# A nanobody interface on a HicB-like antitoxin

## The target and its site

The target was a HicB-like antitoxin from Secundilactobacillus, or possibly one domain of that protein. The site combined a stretch of β-strands with a neighbouring helical face, and the binder was a nanobody (VHH) of 125 residues. All structures and binding outcomes described here were predicted by computer, and none was measured.

Target sequence: MAQRLVYPAIFDPTVMINRVQITVPDVPGVKVMGTTNEQAAQKAAEAVGKELVKSNDELPVPSTPGELKTKPGQTVSFIVLDLDEYRK

Starting nanobody: QVQLQESGGGLVQAGGSLRLSCAASGHTSSINFVGWFRQAPGKEREFVGAIIIANGYTSYADSVKDRFTISRDNAKNTVYLEMNNLKPEDTAVYYCAASTNIALFLPSPNSYNYWGQGTQVTVSS

Predicted starting complex, target first:
Amino acid sequence: MAQRLVYPAIFDPTVMINRVQITVPDVPGVKVMGTTNEQAAQKAAEAVGKELVKSNDELPVPSTPGELKTKPGQTVSFIVLDLDEYRK
Amino acid sequence: QVQLQESGGGLVQAGGSLRLSCAASGHTSSINFVGWFRQAPGKEREFVGAIIIANGYTSYADSVKDRFTISRDNAKNTVYLEMNNLKPEDTAVYYCAASTNIALFLPSPNSYNYWGQGTQVTVSS
């Protein structure tokens, strides 16, 4: 069975009207923008997957939601990905 | 194509316990999140709690925290809602819901793709 990874992510609808920015604090360098939560989440999962396959022996330990620092208007949610989809 | 079927509802006296089951069938390997919701007559559908299938993380509404527990049995494709110390205000139709999305806000019913038919829980005083 493929291993699914779960990382907490910060969704920010306040950066630009009709846009959602997503950052994934445990995977530095992941910052994406989408027109919906779903589109942005897809882009974030792709960015996380591509970043994580570069170093196949050290996956970041996911933070708990309470460990994430957020600003007003930001919401913590989760990104689920199957890392095997990004390996080749 | 995921189908969900709740079971375990019924009549129980206040202070009692019930365990609901949510059995999933179809393309169950695509399920990432399972939530429990409830709806009392004349009220909006209310979030009860949810579980992330991959890591077992659970989240609960404040009104049921410490009384309800969500667990999973991945081998049986079943999620449970264990309800303890039941109160008359817990009376409702309980729904399980599943999401195949790669992200969602756990309390939002619009984030769930599949819904069961519901099971009635009635708590008498």
């Amino acid at each position: 069975m493929a291993q699914r990874l779960v990382y907490p992510a910060i969704f920010d609808p306040t950066v630009m009207i009709n846009r959602v920015q997503i950052t994934v604090p445990d995977v530095p360098g992941v910052k994406v923008m989408g027109t919906t939560n779903e589109q942005a989440a897809q882009k974030a999962a792709e960015a996380v997957g591509k970043e994580l396959v570069k170093s196949n022996d050290e996956l970041p330990v996911p933070s708990t939601p309470g460990e994430l620092k957020t600003k007003p208007g930001q919401t913590v949610s989760f990104i689920v990905l199957d890392l095997d989809e990004y390996r080749k | 194509q995921v189908q969900l079927q709740e079971s375990g509802g019924g009549l129980v006296q206040a202070g009692g316990s019930l365990r609901l089951s949510c059995a999933a069938s179809g393309h169950t390997s695509s399920i990432n999140f399972v939530g429990w919701f409830r709806q009392a007559p004349g009220k909006e559908r209310e979030f009860v709690g949810a579980i992330i299938i991959a890591n077992g993380y659970t989240s609960y509404a404040d009104s049921v925290k410490d009384r309800f527990t969500i667990s999973r049995d991945n081998a049986k494709n079943t999620v449970y809602l264990e309800m303890n110390n039941l109160k008359p205000e817990d009376t409702a139709v309980y729904y399980c819901a599943a999401s195949t999305n790669i992200a969602l806000f756990l309390p939002s019913p619009n984030s769930y793709n599949y819904w069961g038919q519901g099971t009635q829980v009635t708590v008498s005083s």

Residues are numbered sequentially along each chain, without an antibody numbering scheme. On the target, the strands presented V6, F11, T75 and the run from S77 to V80. Helices supplied N37, E38, A41, Q42, A45 and P65, and R4 lay in a loop. The nanobody's CDR1 met the target at R4 and V80, its CDR2 at V6, P65 and F78, and its CDR3 lay between the strands and the helical face.

Every mutation was made in the nanobody. Each candidate was built from, and compared with, the best design up to that point, called the parent.

## CDR3 along the strand

The first candidate combined I102A and L104I, a change that seemed to help predicted binding. I102 had packed against the target's A41 and Q42 while forming a backbone-to-backbone hydrogen bond with V80. Alanine gave up that packing and kept the bond, and I104 preserved the backbone hydrogen bond that leucine had made to the target's S77. A smaller residue at 102 may have let the loop settle more comfortably, or the β-branched isoleucine may have favored an extended backbone at 104. Both mutations were carried forward in the new parent.

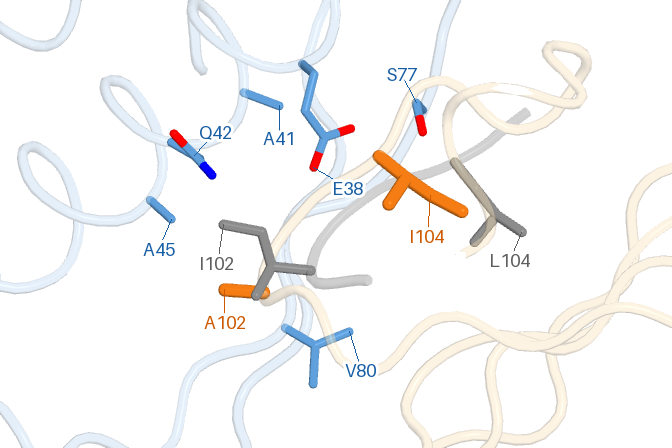
I102A and L104I near the target's A41, Q42, S77 and V80, with old side chains in gray, new ones in orange and target residues in blue. The close-ups each come from a single predicted structure, whose polar contacts are dashed; the text counts only contacts that most of the models share.

Adding N101K and I104L to this parent was expected to make binding weaker. Neither asparagine nor lysine at 101 held a steady contact with the target. The restored leucine at 104 lost the hydrogen bond to the target's S77 and only grazed F11, A41, S77 and F78. Leucine had made that bond in the starting design, so the loss probably depended on the surrounding residues as well. The parent was kept.

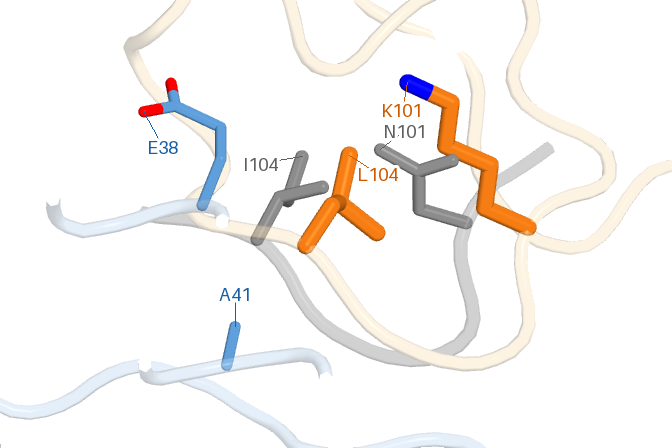
I104L and N101K, shown with the target's E38 and A41.

## CDR1 and CDR2 around R4, V6 and V80

Where N32S was made in CDR1, the modelled affinity slipped. Like asparagine, serine formed a hydrogen bond to the target's R4 and packed against V80. The contacts therefore did not explain the decline, and N32 stayed.

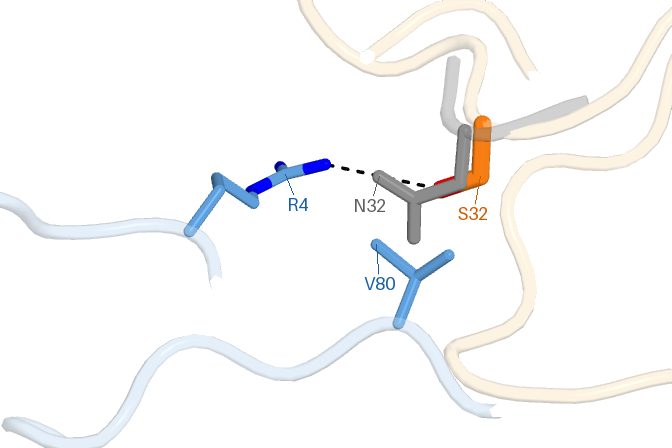
N32S beside the target's R4 and V80.

The I52Y change in CDR2 seemed to hurt predicted binding severely. I52 had rested on the target's V6 and F78, a nonpolar patch well suited to an aliphatic side chain. With tyrosine, the complex could no longer be placed with confidence, so no new contacts could be read. A rigid ring tipped with a hydroxyl may have been too large or too polar for the space, and the candidate was dropped.

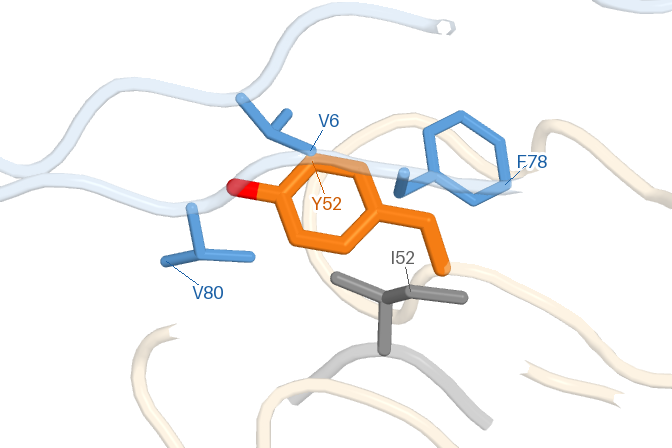
I52Y with the target's V6, F78 and V80.

Introducing N32Q was predicted to weaken binding. Glutamine carries the same amide as asparagine on a chain one carbon longer. It still hydrogen-bonded to the target's R4 but no longer packed on V80, and a new backbone hydrogen bond from the nanobody's L106 to the target's S77 did not make up the difference. Since both a shorter and a longer polar residue had fared worse, asparagine appeared to have the most suitable reach and shape, and it was retained.

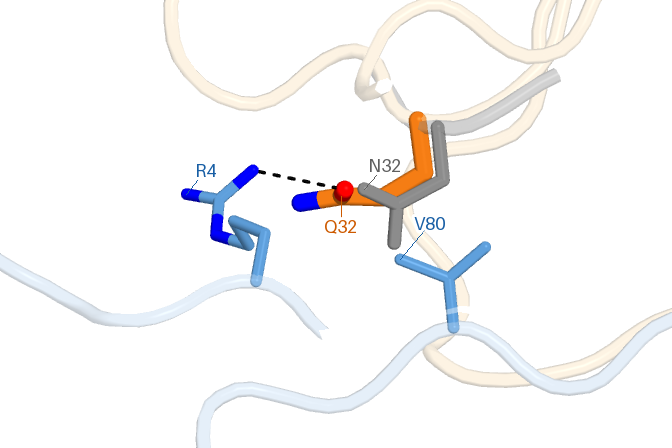
N32Q beside the target's R4 and V80.

With A54V in CDR2 and S111T in CDR3, computed affinity fell. A54 had only skimmed the target's R4, V6 and V80, whereas valine packed on V6. Likewise, S111 had lain at the edge of the target's E38, and threonine packed against it. Both larger residues thus added contact without improving the design. Their branched side chains may have strained the loops, but the cost could not be assigned to either one, and neither was kept.

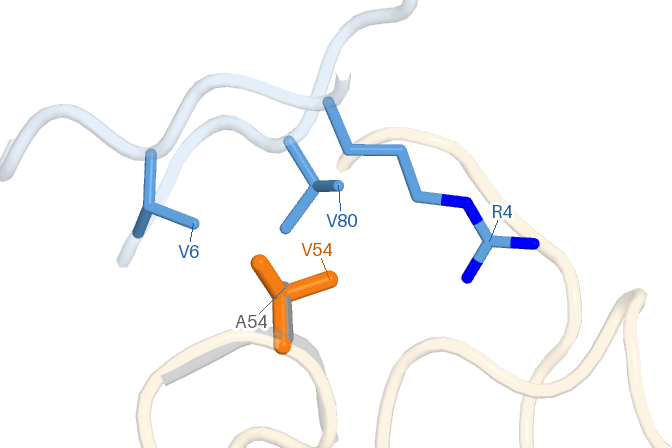
A54V near the target's R4, V6 and V80.

## CDR3 at the helical face, and the neighbouring loops

The pair A103G and S111G seemed to help greatly, with a large gain in predicted binding. In the parent, A103 had packed between the target's A41 on the helix and I79 on the strand. Glycine only brushed N37, E38, A41 and F78, while position 111 remained in marginal contact with E38. Elsewhere, the nanobody's N101 came to pack on the target's E38, and its F105 lost its packing on F11 and N37.

Glycine has no side chain and can adopt backbone angles that other residues cannot, so the loop may have found a better seat against the helix. This candidate alone could not show which glycine mattered, and both passed into the new parent.

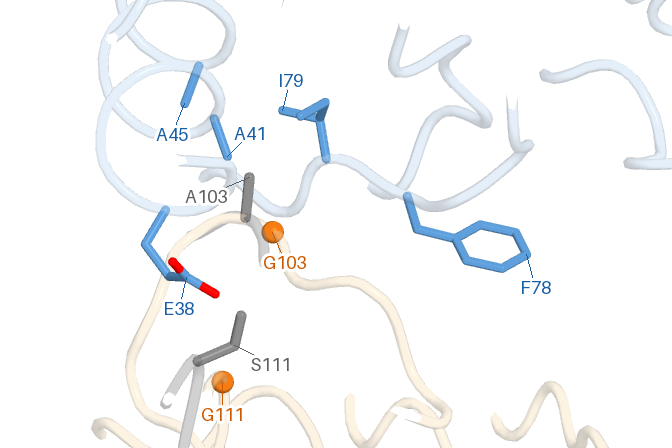
A103G and S111G, shown with the target's E38, A41, F78 and I79.

Adding S29T and G103E was expected to make binding far weaker. S29 had made a backbone hydrogen bond to the target's R4, and G103 had lain close to the helix, but the mutant gave no reliable docked arrangement. Glutamate would have brought both bulk and negative charge near the target's A41 and acidic E38. That was a plausible cause, although a contribution from threonine could not be excluded. The parent stood.

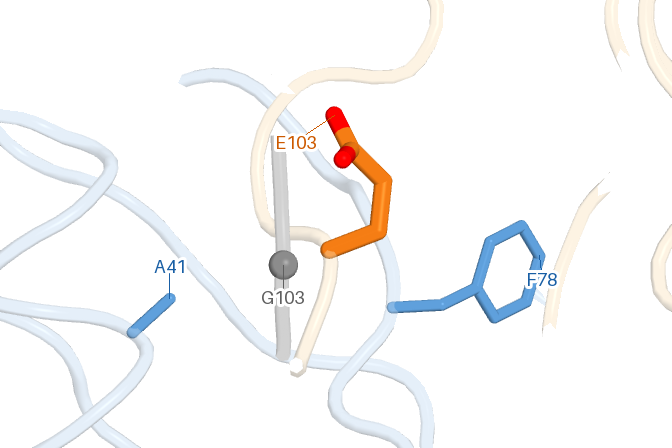
G103E with the target's A41 and F78.

Where I52F was made, predicted affinity dropped steeply. The packing of I52 on the target's V6 and F78 again gave way to a complex too uncertain to interpret. Phenylalanine lacks the hydroxyl of tyrosine, so polarity alone could not account for both results. The size and flat shape of an aromatic ring were the likelier problem, and isoleucine remained.

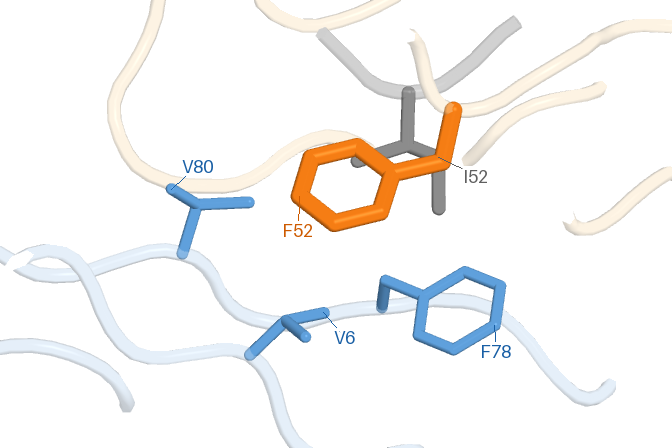
I52F with the target's V6, F78 and V80.

Together, A54K and G103Y appeared to do great harm to modelled binding. Both parent residues had touched the target only lightly, A54 at R4 and V6, and G103 around A41 and F78. No dependable pose emerged for the mutant. Lysine may have been repelled by the target's R4, and tyrosine may have found no room between helix and strand. The two effects could not be separated, and both mutations were discarded.

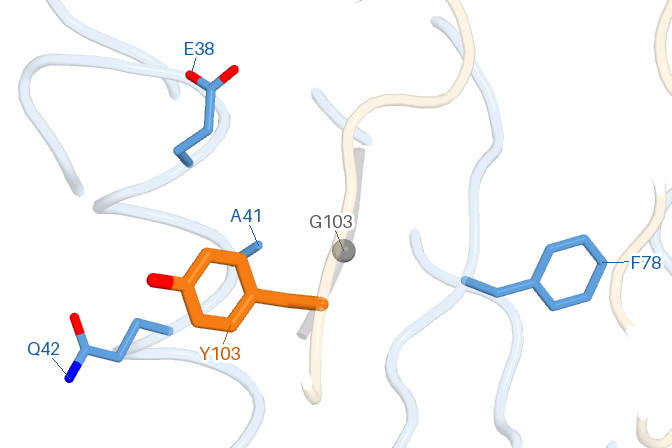
G103Y among the target's E38, A41, Q42 and F78.

Combining A54E with N101K was predicted to loosen binding. Each mutation placed a charge near an opposite one on the target: E54 packed on R4 and V6, and K101 packed on E38 as asparagine had. Neither formed a salt bridge in the model, however, and the nanobody's I52 and N55 both lost their packing on the target's V6. The longer residue at 54 may have gained its contacts by displacing its neighbours. The parent was unchanged.

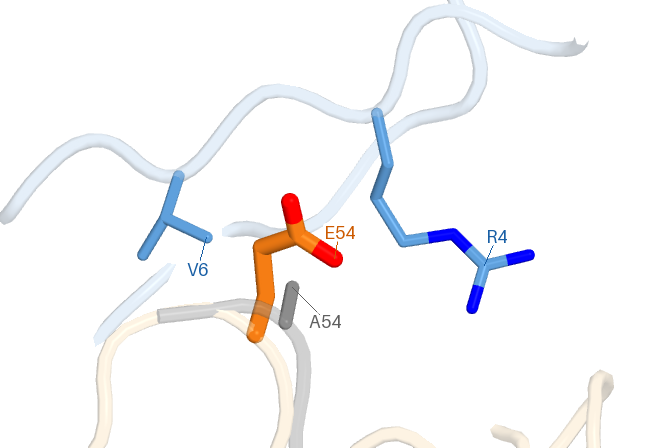
A54E beside the target's R4 and V6.

With S30Y and A102P, the computed affinity fell sharply. Tyrosine at 30 made no more than the glancing contact that serine had made with the target's R4. Proline kept the backbone hydrogen bond to the target's V80 and extended the packing of position 102 from A41 to Q42 and A45. These contacts offered no clear reason for so large a loss. The proline ring may have constrained the loop unfavorably, but it was not tested alone, and the pair was set aside.

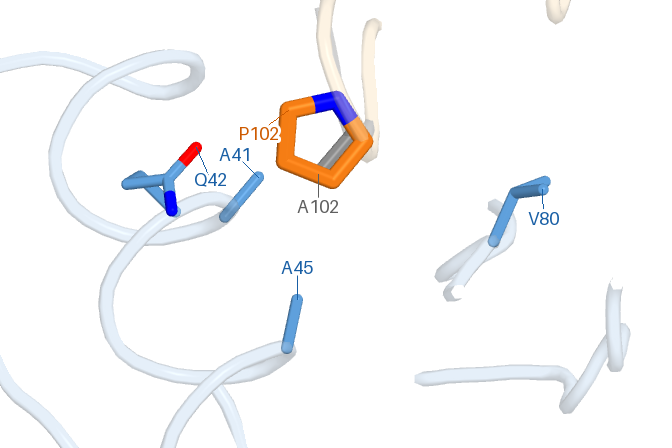
A102P with the target's A41, Q42, A45 and V80.

## The patch at F11 and the contacts flanking it

The F105L change seemed to help predicted binding. In the parent, F105 packed only on the target's T75, whereas leucine packed on F11, N37 and T75. A smaller, more flexible hydrophobic residue apparently fitted this patch better than the ring did, recovering the contacts lost when the glycines were introduced. As the only mutation, it could be credited with the gain, and this candidate became the parent.

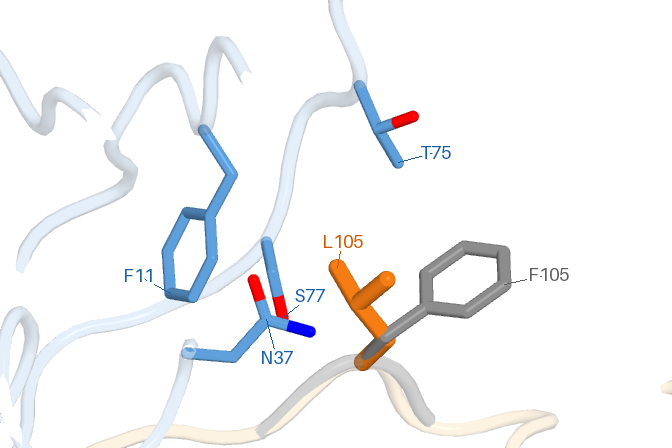
F105L with the target's F11, N37, T75 and S77.

Adding Y57G and A102V was expected to weaken binding greatly. Y57 in CDR2 had laid its ring against the target's P65 and F78, and glycine retained only a faint touch on F78. Valine at 102 lost both the packing on the target's A41 and the backbone hydrogen bond to V80, contacting L81 instead. Either the missing aromatic surface or the displaced CDR3 could have been costly. Neither mutation was carried forward.

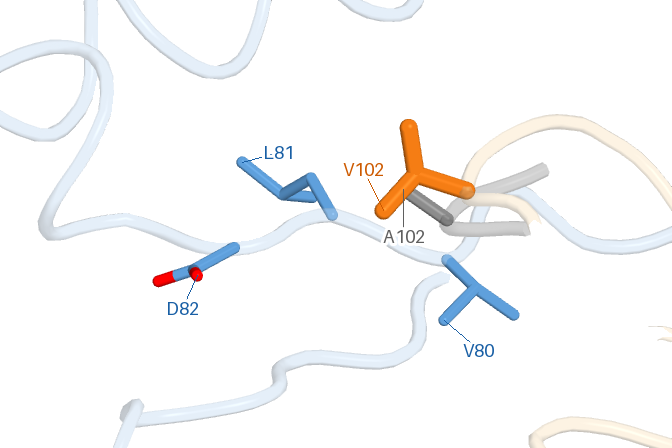
A102V near the target's V80, L81 and D82, with the old binder laid onto the new pose.

Where F33Y and A102F were made, modelled affinity again declined steeply. F33 had packed on the target's V80, but tyrosine held no steady contact. F102 now packed on V80, without the backbone hydrogen bond or the A41 contact that alanine had provided. The nanobody's N101 also came away from the target's E38, and its L105 from T75. The large ring at 102 may have pushed CDR3 out of place, though the added hydroxyl at 33 could have shared the blame. The parent was retained.

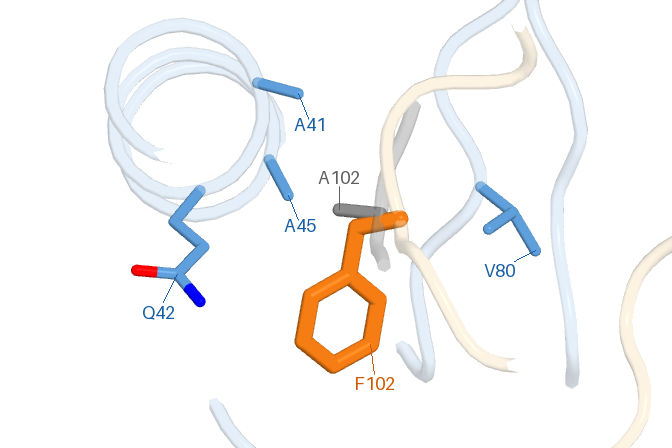
A102F with the target's A41, Q42, A45 and V80.

The single reversion G103A seemed to hurt predicted binding badly. Glycine had lain lightly against the target's F11, N37, E38, A41 and F78. With alanine the pose shifted, and residue 103 took over the A41 packing and the V80 backbone hydrogen bond from A102, while also packing on Q42. The nanobody's N101 exchanged its packing on the target's E38 for a backbone hydrogen bond to Q42. New contacts also appeared from S30 to the target's R4 and from I104 to its F11, but they did not compensate.

In this parent, one methyl group was enough to change the register of the loop. The result suggested that G103 had contributed much of the earlier gain from the two glycines, and it agreed with the poor showing of the candidates carrying glutamate or tyrosine there. Glycine stayed.

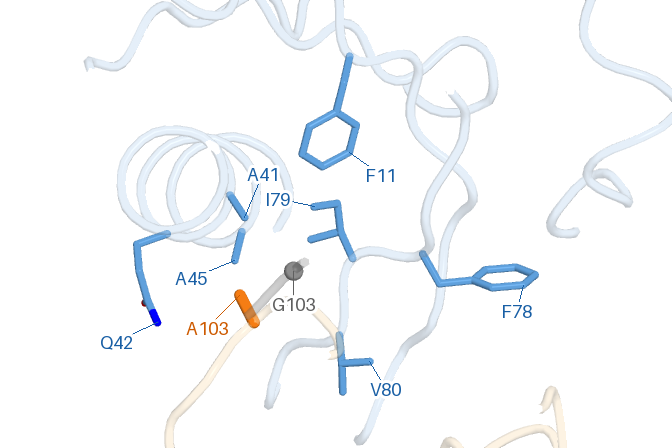
G103A with the target's F11, A41, Q42, I79 and V80.

Adding S30N was expected to leave binding about the same. Serine and asparagine each made only a passing contact with the target's R4, consistent with a peripheral position that tolerated either small polar residue. With no clear gain, serine was kept.

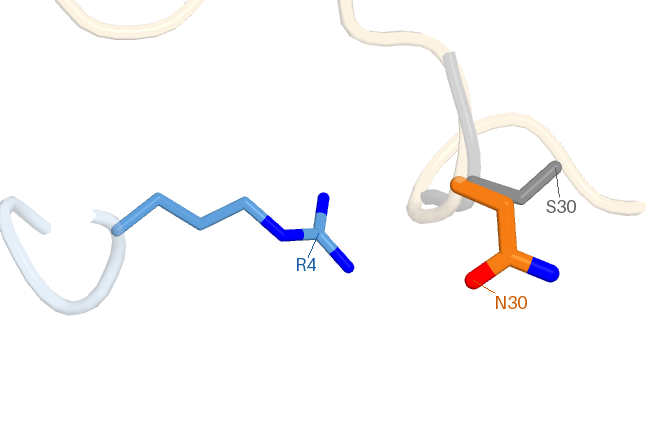
S30N beside the target's R4.

With N55R and L105V, predicted affinity slipped. Arginine packed on the target's V6 just as asparagine had, though it brought a positive charge to the region near R4. Valine still touched the target's F11 and N37 but no longer reached T75, and the nanobody's A102 lost its packing on A41. Valine may have been too short to span the patch, although its effect was not separated from that of arginine. The parent was kept.

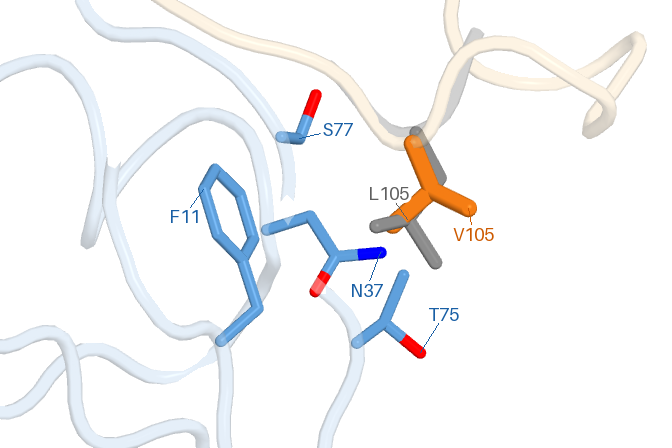
L105V with the target's F11, N37, T75 and S77.

## What the target wants from a binder

The best design overall carried I102A, A103G, L104I, F105L and S111G, all in CDR3. Its interface was modelled with confidence, and its predicted binding was far better than that of the starting nanobody.

Final nanobody: QVQLQESGGGLVQAGGSLRLSCAASGHTSSINFVGWFRQAPGKEREFVGAIIIANGYTSYADSVKDRFTISRDNAKNTVYLEMNNLKPEDTAVYYCAASTNAGILLPSPNGYNYWGQGTQVTVSS

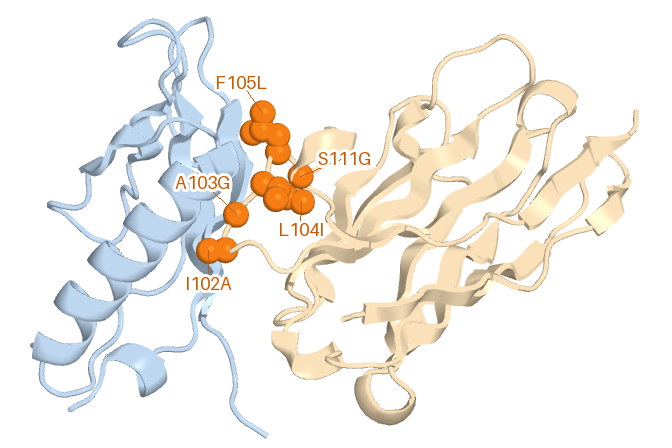
The whole final complex, with the target in pale blue, the nanobody in pale orange and the side chains that differ from the start as orange spheres.

The predictions favored a slim CDR3 held to the target's strand by backbone hydrogen bonds, from A102 to V80 and from I104 to S77. Where the loop passed the target's A41, they favored alanine at 102 and, most clearly, glycine at 103. At 105 they favored a medium-sized aliphatic residue, with leucine spanning the target's F11, N37 and T75. N101 packed on the target's E38 and L106 on its F78. Isoleucine at 104 and glycine at 111 belonged to the best design, but neither was tested alone.

In the other loops, the favored arrangement placed the nanobody's S29 and N32 in hydrogen bonds with the target's R4, and its N32 and F33 against V80. CDR2 covered the target's V6, F78 and P65 with an aliphatic I52, an aromatic Y57 and N55, while position 54 stayed small.

The predictions argued most directly against aromatic rings at 52, a side chain at 103, and shortening or lengthening N32. Candidates with larger residues at 54 or 102, or with added charges, also fared worse, though always with a second mutation present. On this target, extra contact was a poor guide to predicted binding, and the favored side chains were those that appeared to leave room for the CDR3 backbone to lie along the strand.